Client: The target is the arsenic resistance N-acetyltransferase ArsN2 from Halobacteria: MRDEPDAERADSDNPTDDGPAVDLVPATGSGVEWVHRLLESADLPVSDLNGPQRDDGPVLSVVRADPGRVGCIGIERYGEHGLLRSAVVRERYRGDGYGRAAVRAVEAEASDAGIESLSLLTTTAADFFAALGCERVERSAIPEPVRGSAEFSDLCPDSAVVMYRPL

The starting design is a minibinder of 79 residues: RNFDGEVLKEFKYKDYDAYVVRDSYGDKMLYVYDKDGNLAHMFEVKELEIVNGKIVKMKLEPFLPTDLDKEEIERIARQ

Structure prediction before any mutation:
């Protein structure tokens, strides 16, 4: 994900001031198929998502903005802790701030719901998440319920960078 | 099929079944199913006019790369 056009304003801890507005729309029906096809096109895991959406599974959202559906993003809740996953901006919309806006929208919704931290794994986007305030951490620093998730134990390679942000 | 929204029009294109759907947020999609019932192609519907139950204008953008000719689909949809 390459959508840090204003990184030179690094003295700001709120890089969304000039970003596009987005809405997170929970994926249902054909929207789930849309999200799954997008994840597959980005070589991201879908194997634990192929059945009916579970009550205790990830909440997957379509990221909507002015041009329409620009991406997807997901969150799994483990008590007061969240696991960010399945974040993809469609190739044609990369570089315009939609990824940052989507992450900020998930953070706002998670905080409003009482979630106190976000964890994530990434192989290619550590610098992007670092710019958003996430820190690289050891796996042992991640809350235990999150470490037991499929994402941490089975789906992502051991070489993935572990990132963490308190909300 | 369980669409996230309202099916505005259904039509045949070759051996495909095509559905124009307006989702609950007003975005319009074309979902294209193959003869086996699998979702094979998706398009965003960028322009749409329906008059007396017929599509009189439709402009598509592919969601992912596709070997289908969008102008041909647009033409068939207006028949």
């Amino acid at each position: 994900m390459r959508d840090e056009p204003d990184a030179e304003r690094a003295d700001s801890d709120n890089p969304t001031d000039d970003g596009p507005a987005v809405d997170l729309v929970p994926a249902t029906g054909s929207g789930v198929e849309w999200v799954h096809r997008l994840l597959e096109s980005a070589d991201l895991p879908v194997s634990d998502l192929n059945g009916p959406q579970r009550d205790d599974g990830p909440v997957l959202s379509v990221v909507r903005a002015d041009p329409g559906r620009v991406g997807c993003i997901g969150i799994e809740r483990y008590g007061e802790h969240g696991l960010l996953r399945s974040a993809v901006v469609r190739e044609r919309y990369r570089g315009d701030g939609y990824g940052r806006a989507a992450v900020r929208a998930v953070e706002a919704e998670a905080s409003d719901a009482g979630i106190e931290s976000l964890s994530l794994l990434t192989t290619t986007a550590a610098d992007f998440f670092a710019a958003l305030g996430c820190e690289r951490v050891e796996r042992s620093a991640i809350p235990e319920p999150v470490r037991g998730s499929a994402e941490f134990s089975d789906l992502c390679p051991d070489s993935a960078v572990v990132m963490y942000r308190p909300l | 099929r369980n669409f996230d929204g309202e099916v505005l029009k259904e039509f045949k294109y070759k051996d495909y079944d095509a559905y124009v759907v307006r989702d609950s947020y007003g975005d319009k999609m074309l979902y294209v199913y193959d003869k086996d019932g699998n979702l094979a192609h998706m398009f965003e519907v960028k322009e749409l006019e329906i008059v007396n139950g017929k599509i009189v204008k439709m402009k598509l953008e592919p969601f992912l790369p596709t070997d289908l000719d969008k102008e041909e689909i647009e033409r068939i949809a207006r028949q």

How does it sit on the target?

Consultant: The structures and outcomes here all come from computational predictions judged at the binding interface, and none is measured. The binder lays its strands and loops across a site rich in arginine. Its acidic D23, D27, E44 and E61 form salt bridges with the target's R69, R64, R90 and R92, respectively. Binder M42, F63 and L64 cover a target helix bearing W34, R37, L38 and S41. Binder N2, D4 and Y31 hydrogen-bond to target S30, while binder Y25 rests against target V25 and R64.

Client: What does Y25K, in a binder loop, do in the first trial?

Consultant: It is predicted to improve binding greatly. Like tyrosine, lysine lies against target V25 and R64 and makes a backbone hydrogen bond to R64, but it also reaches target D23 to form a salt bridge. Elsewhere, binder D4 and M42 gain contact with target G31 and E33, respectively. A long chain with a positive tip plausibly suits a nonpolar patch beside an acid. Y25K enters the working design.

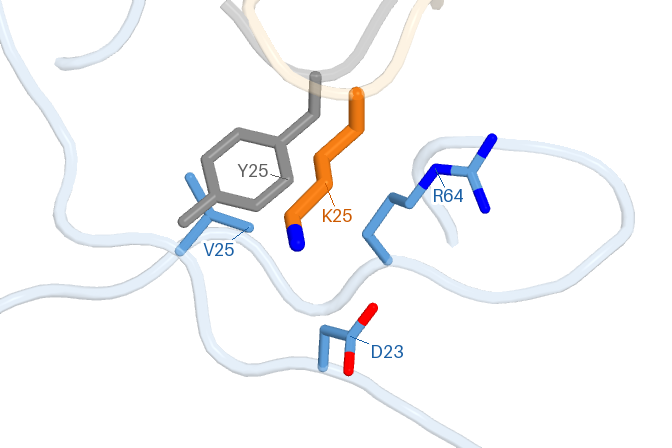
Y25K beside target D23, V25 and R64, with the old side chain gray, the new one orange and target residues blue. Here and below, any dashes link polar atoms that lie close in one sampled model; the description keeps to bonds found in a majority of the models.

Client: How about K25Q+L64Y, both in loops?

Consultant: This pair is predicted to impair binding severely. Glutamine stays against target V25 and R64 but loses the D23 salt bridge. Tyrosine keeps target R37, leaves S41 and hydrogen-bonds to the L38 backbone. Binder D4 also loses interactions with target S30, G31 and R69. The missing charge may matter, but this trial cannot separate the mutations.

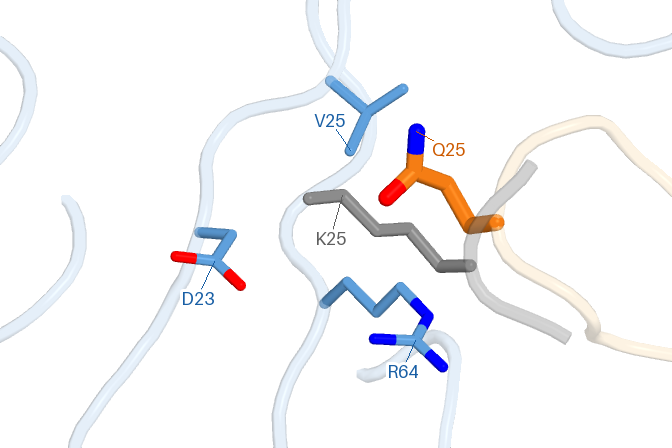
K25Q with target D23, V25 and R64.

Client: And D27E+K46F, on the third and fourth strands?

Consultant: Together they are predicted to impair binding. Glutamate keeps the salt bridge to target R64, adds one to R69 and touches G68. Phenylalanine finds no steady partner where lysine grazed target P67. Binder K25 and M42 lose their packing against target D23 and E33, respectively. Those losses may outweigh the added salt bridge, though either mutation could be responsible.

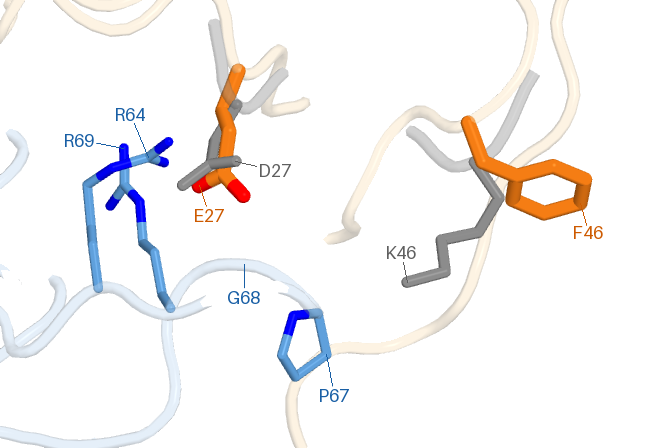
D27E+K46F with target R64, P67, G68 and R69.

Client: What comes of L39I+K46R, in a loop and the strand after it?

Consultant: The combination is predicted to improve binding. Isoleucine retains leucine's contact with target E33 and its backbone hydrogen bond to R37, and also reaches S30. Arginine hydrogen-bonds to target Y93, although it sits near the like charge of R92. Binder A40 loses a backbone hydrogen bond to target R37. Either new contact could account for the gain, and both mutations join Y25K in the working design.

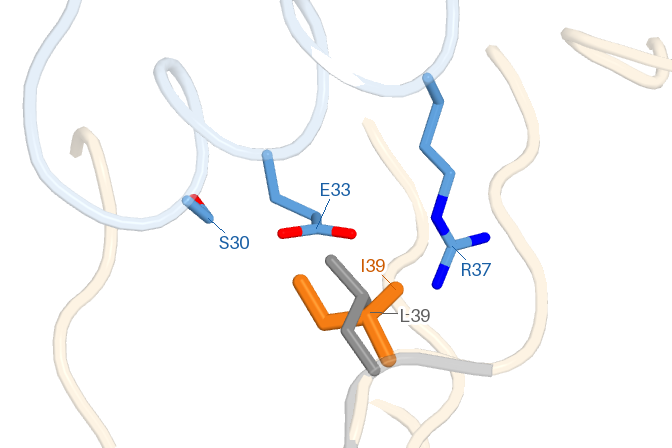
L39I with target S30, E33 and R37.

Client: What happens with K25M?

Consultant: Methionine is predicted to impair binding. It preserves the contacts with target V25 and R64 and even touches D23, which lysine no longer steadily contacts in the working design. Packing therefore does not explain the loss. One inference is that lysine's positive charge helps near that acid even without a persistent salt bridge.

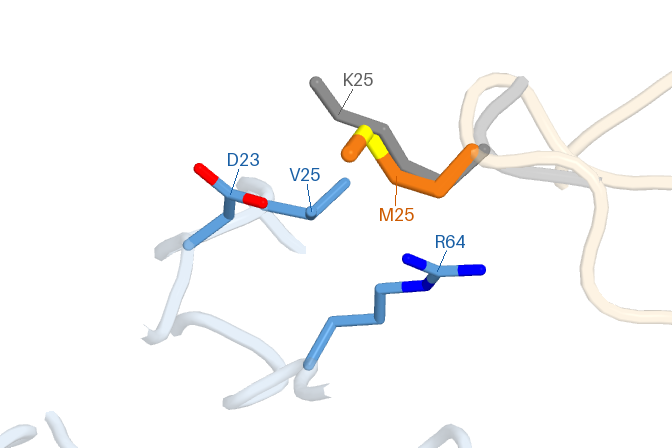
K25M with target D23, V25 and R64.

Client: How does D4S+H41Y fare, changing the opening loop and the fourth strand?

Consultant: It is predicted to impair binding sharply. Serine still hydrogen-bonds to target S30 and the G31 backbone, and picks up T28, but loses aspartate's packing against G31 and its salt bridge to R69. Neither histidine nor tyrosine at binder position 41 has a steady target contact. The lost acid is the more visible suspect, although H41Y could act indirectly.

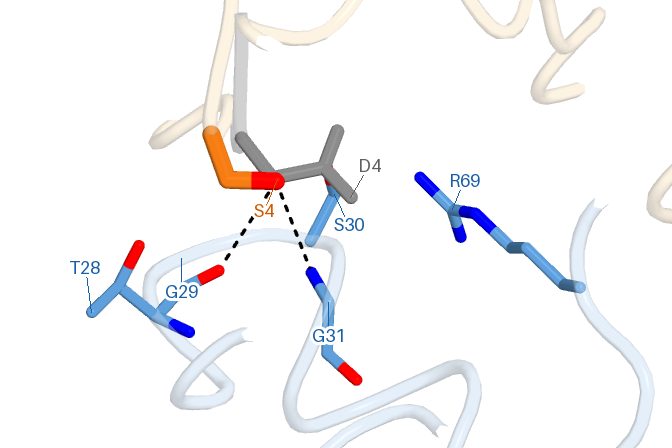
D4S with target T28, G29, S30, G31 and R69.

Client: What about M29I+Y31S, both on the third strand?

Consultant: Predicted binding is about the same, so the working design stands. Isoleucine keeps methionine's contact with target R69 but loses W34. Serine gives up tyrosine's hydrogen bonds to target S30 and R69 and only brushes S30. Meanwhile, binder Y33 gains packing and a hydrogen bond with target E33, and binder I39 trades its backbone bond to target R37 for packing. These rearrangements may compensate.

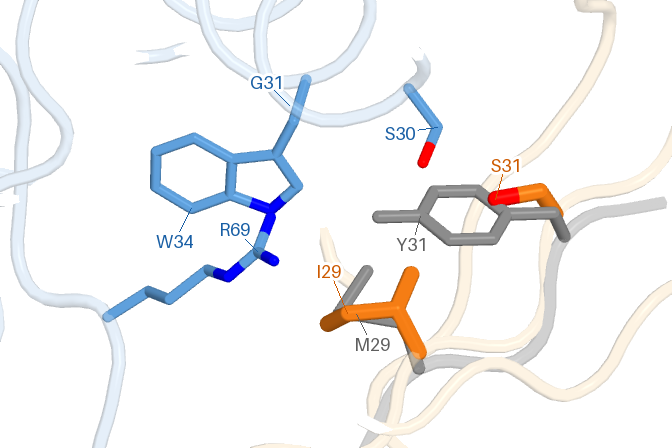
M29I+Y31S with target S30, G31, W34 and R69.

Client: And A40F+F63L, on the fourth strand and in a later loop?

Consultant: That trial is predicted to impair binding greatly. Binder position 40, previously just grazing target R37, makes a backbone hydrogen bond to it. Leucine at 63 keeps target W34 and R90 but exchanges L38 for R37. Binder Y33 gains a hydrogen bond to target E33, while binder D4 loses bonds to target S30 and G31. The pair alone cannot show which mutation is costly.

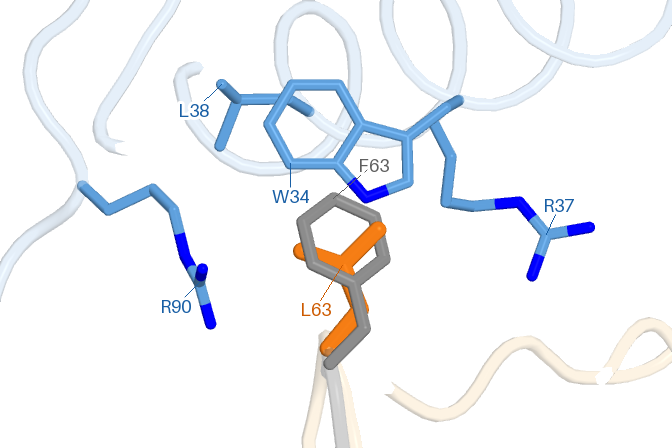
F63L with target W34, R37, L38 and R90.

Client: What does M42I do on the fourth strand?

Consultant: It leaves predicted binding essentially unchanged and is not carried forward. Methionine lies across target E33, W34 and R37, whereas the shorter, branched isoleucine covers only W34 and R37. Nonpolar contact with the tryptophan ring and the arginine's stem appears to be enough here.

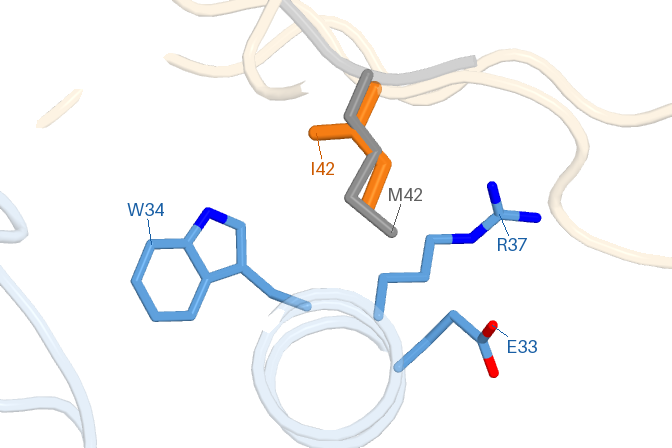
M42I with target E33, W34 and R37.

Client: And E44Y, farther along that strand?

Consultant: Tyrosine is predicted to impair binding severely. It replaces glutamate's salt bridge to target R90 with a hydrogen bond, lies against R69 and R90, and bonds to the R69 backbone. Binder F63 gains a backbone hydrogen bond to target R90, while binder K25 loses its own to target R64. Among these arginines, added neutral contacts seem a poor substitute for a negative charge.

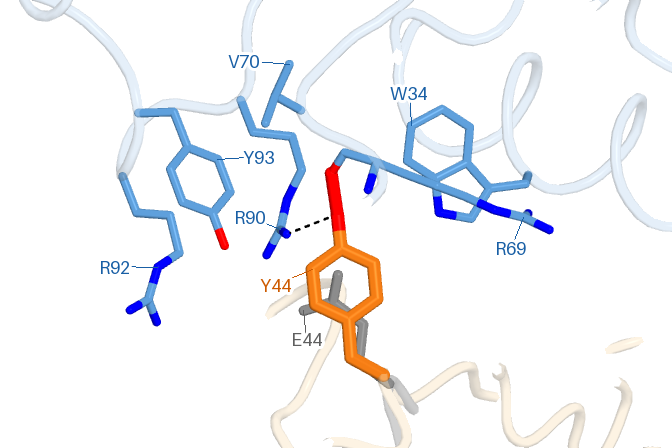
E44Y with target W34, R69, R90, R92 and Y93.

Client: What if K25Y restores the starting residue?

Consultant: The reversal is predicted to impair binding greatly, consistent with the first trial. Both residues rest against target V25 and R64 and make the backbone hydrogen bond to R64, so the contacts do not explain the gap. A preference for positive charge would fit the results with tyrosine, methionine and glutamine, but remains an inference.

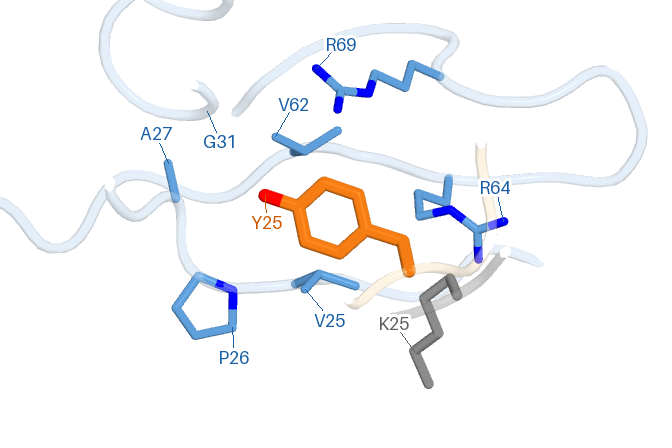
K25Y with nearby target residues including V25, R64 and R69.

Client: How does E44S compare with the working design?

Consultant: It is predicted to impair binding by a wide margin. Serine loses the salt bridge and scarcely reaches target R90. Since a small neutral residue and a large one both fare poorly, the likely requirement is glutamate's charge, placed within reach of that arginine.

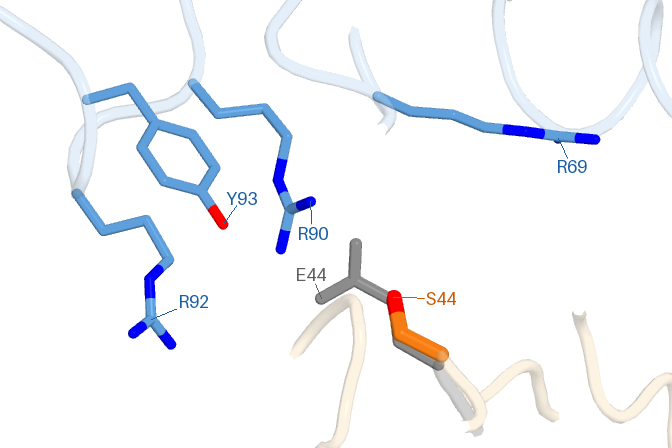
E44S with target R69, R90, R92 and Y93.

Client: What about F63L on its own?

Consultant: Alone, it is predicted to impair binding strongly. Leucine still meets target W34 and R90 but loses L38. Phenylalanine's broad, flat ring probably fills the space by the tryptophan and arginine better than a branched chain does. This mutation could thus account for the earlier A40F+F63L result, though that does not show A40F to be harmless.

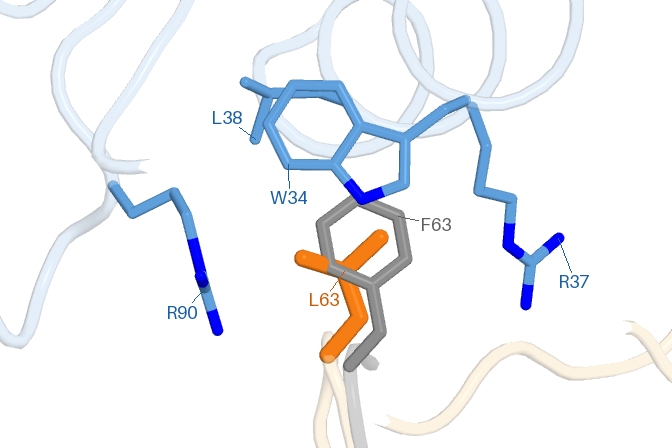
F63L alone, with target W34, R37, L38 and R90.

Client: And N2R, in the opening loop?

Consultant: No real change in binding is predicted, and the working design keeps asparagine. Arginine loses the contact with target G29, but the hydrogen bond to target S30 survives. That bond joins the two backbones, which may explain why the side chain can change at little cost.

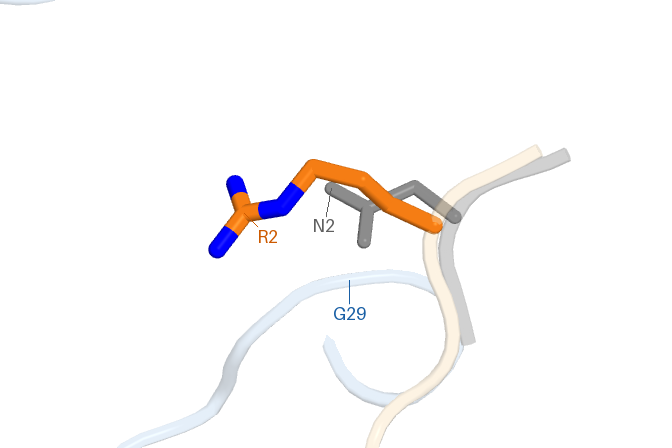
N2R with target G29.

Client: What does R46A do on the fourth strand?

Consultant: Predicted binding holds about level, and arginine stays. Alanine has no steady target contact, so it removes both the hydrogen bond to target Y93 and the close approach to positively charged R92. The lost attraction and the relieved repulsion may roughly cancel.

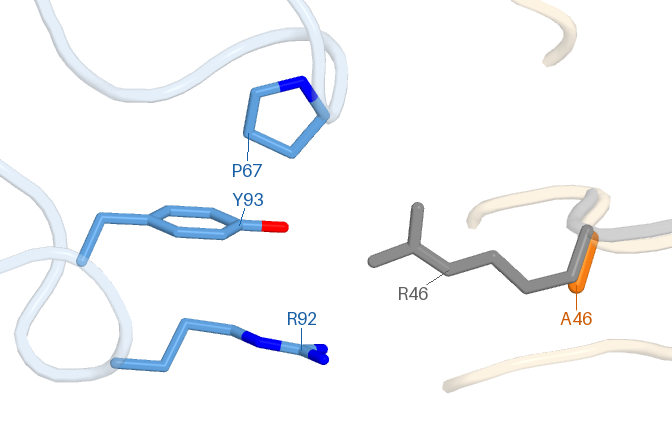
R46A with target P67, R92 and Y93.

Client: And R46I at the same position?

Consultant: It too has little predicted effect on binding and is not adopted. Isoleucine makes none of arginine's target contacts, and binder E61 also loses its salt bridge to target R92. Position 46 looks tolerant, which hints that L39I supplies the gain in L39I+K46R, although no trial tests that mutation alone.

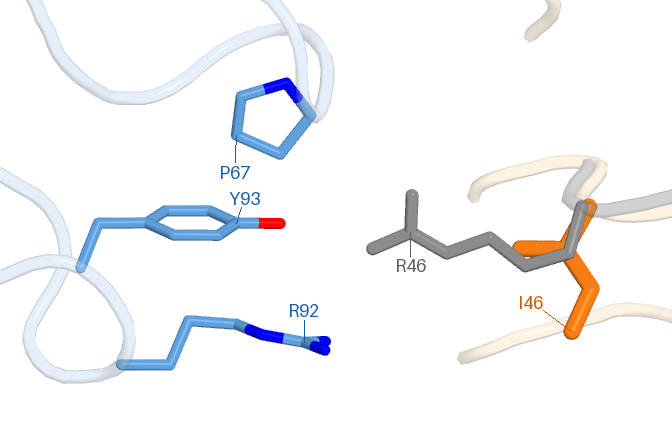
R46I with target P67, R92 and Y93.

Client: How does the loop mutation L64G turn out?

Consultant: Binding is predicted to stay much the same, and leucine remains. Glycine gives up the contacts with target R37 and S41, and neighboring binder F63 loses touch with target L38. Leucine's packing thus seems dispensable. The result also suggests that losing L38 is not enough to explain the cost of F63L.

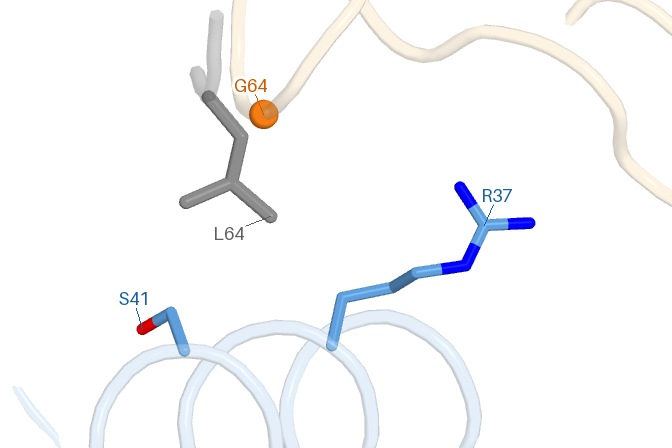
L64G with target R37 and S41.

Client: What about D27L on the third strand?

Consultant: This mutation is predicted to impair binding greatly. Leucine still touches target G68 but loses both the packing and the salt bridge with R64. Because leucine and aspartate branch similarly, the likely cause is putting a nonpolar group where the arginine had a charged partner.

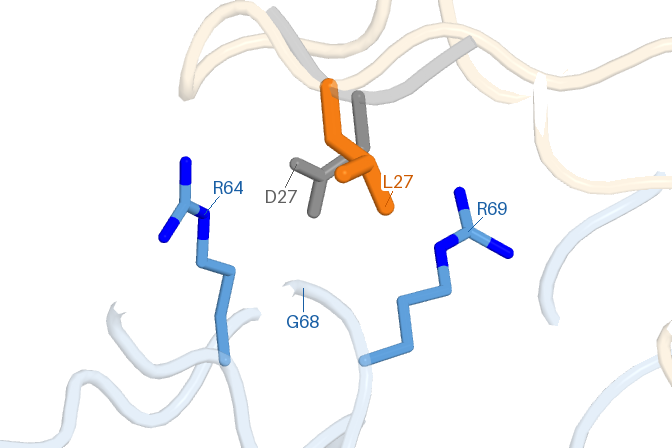
D27L with target R64, G68 and R69.

Client: Which design is best overall?

Consultant: It is the working design carrying Y25K+L39I+K46R, which is predicted to bind far better than the start and has a confidently modelled interface: RNFDGEVLKEFKYKDYDAYVVRDSKGDKMLYVYDKDGNIAHMFEVRELEIVNGKIVKMKLEPFLPTDLDKEEIERIARQ

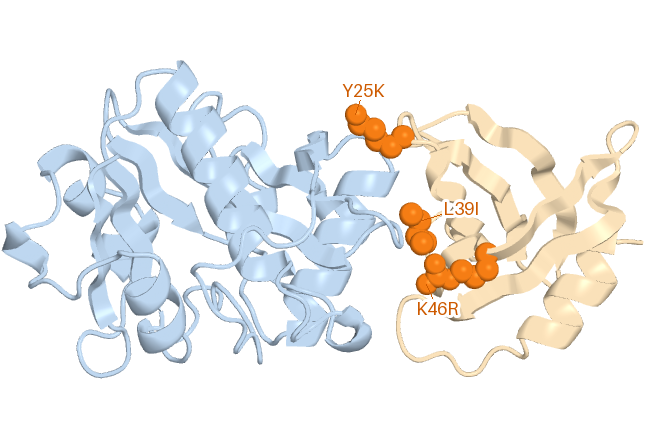
The whole final complex, with the target pale blue, the binder pale orange and the side chains that differ from the start as orange spheres.

Client: So what does this target want from a binder?

Consultant: The predictions favor acids facing the target's arginines, most clearly binder D27 against target R64 and binder E44 against target R90. Binder D4, near target S30 and R69, may belong with them, though its evidence comes from a paired mutation. They also favor an aromatic phenylalanine at binder position 63, against target W34 and R90, and lysine at position 25, lying along target V25 and R64 near D23. Isoleucine at binder position 39 is a probable further help.

Binder positions 2, 42, 46 and 64 tolerate the single mutations tried, as 29 and 31 tolerate their joint change. The predictions argue against neutralizing D27 or E44, reducing F63 to leucine, or replacing K25 with an uncharged residue, even when the replacement touches more of the target.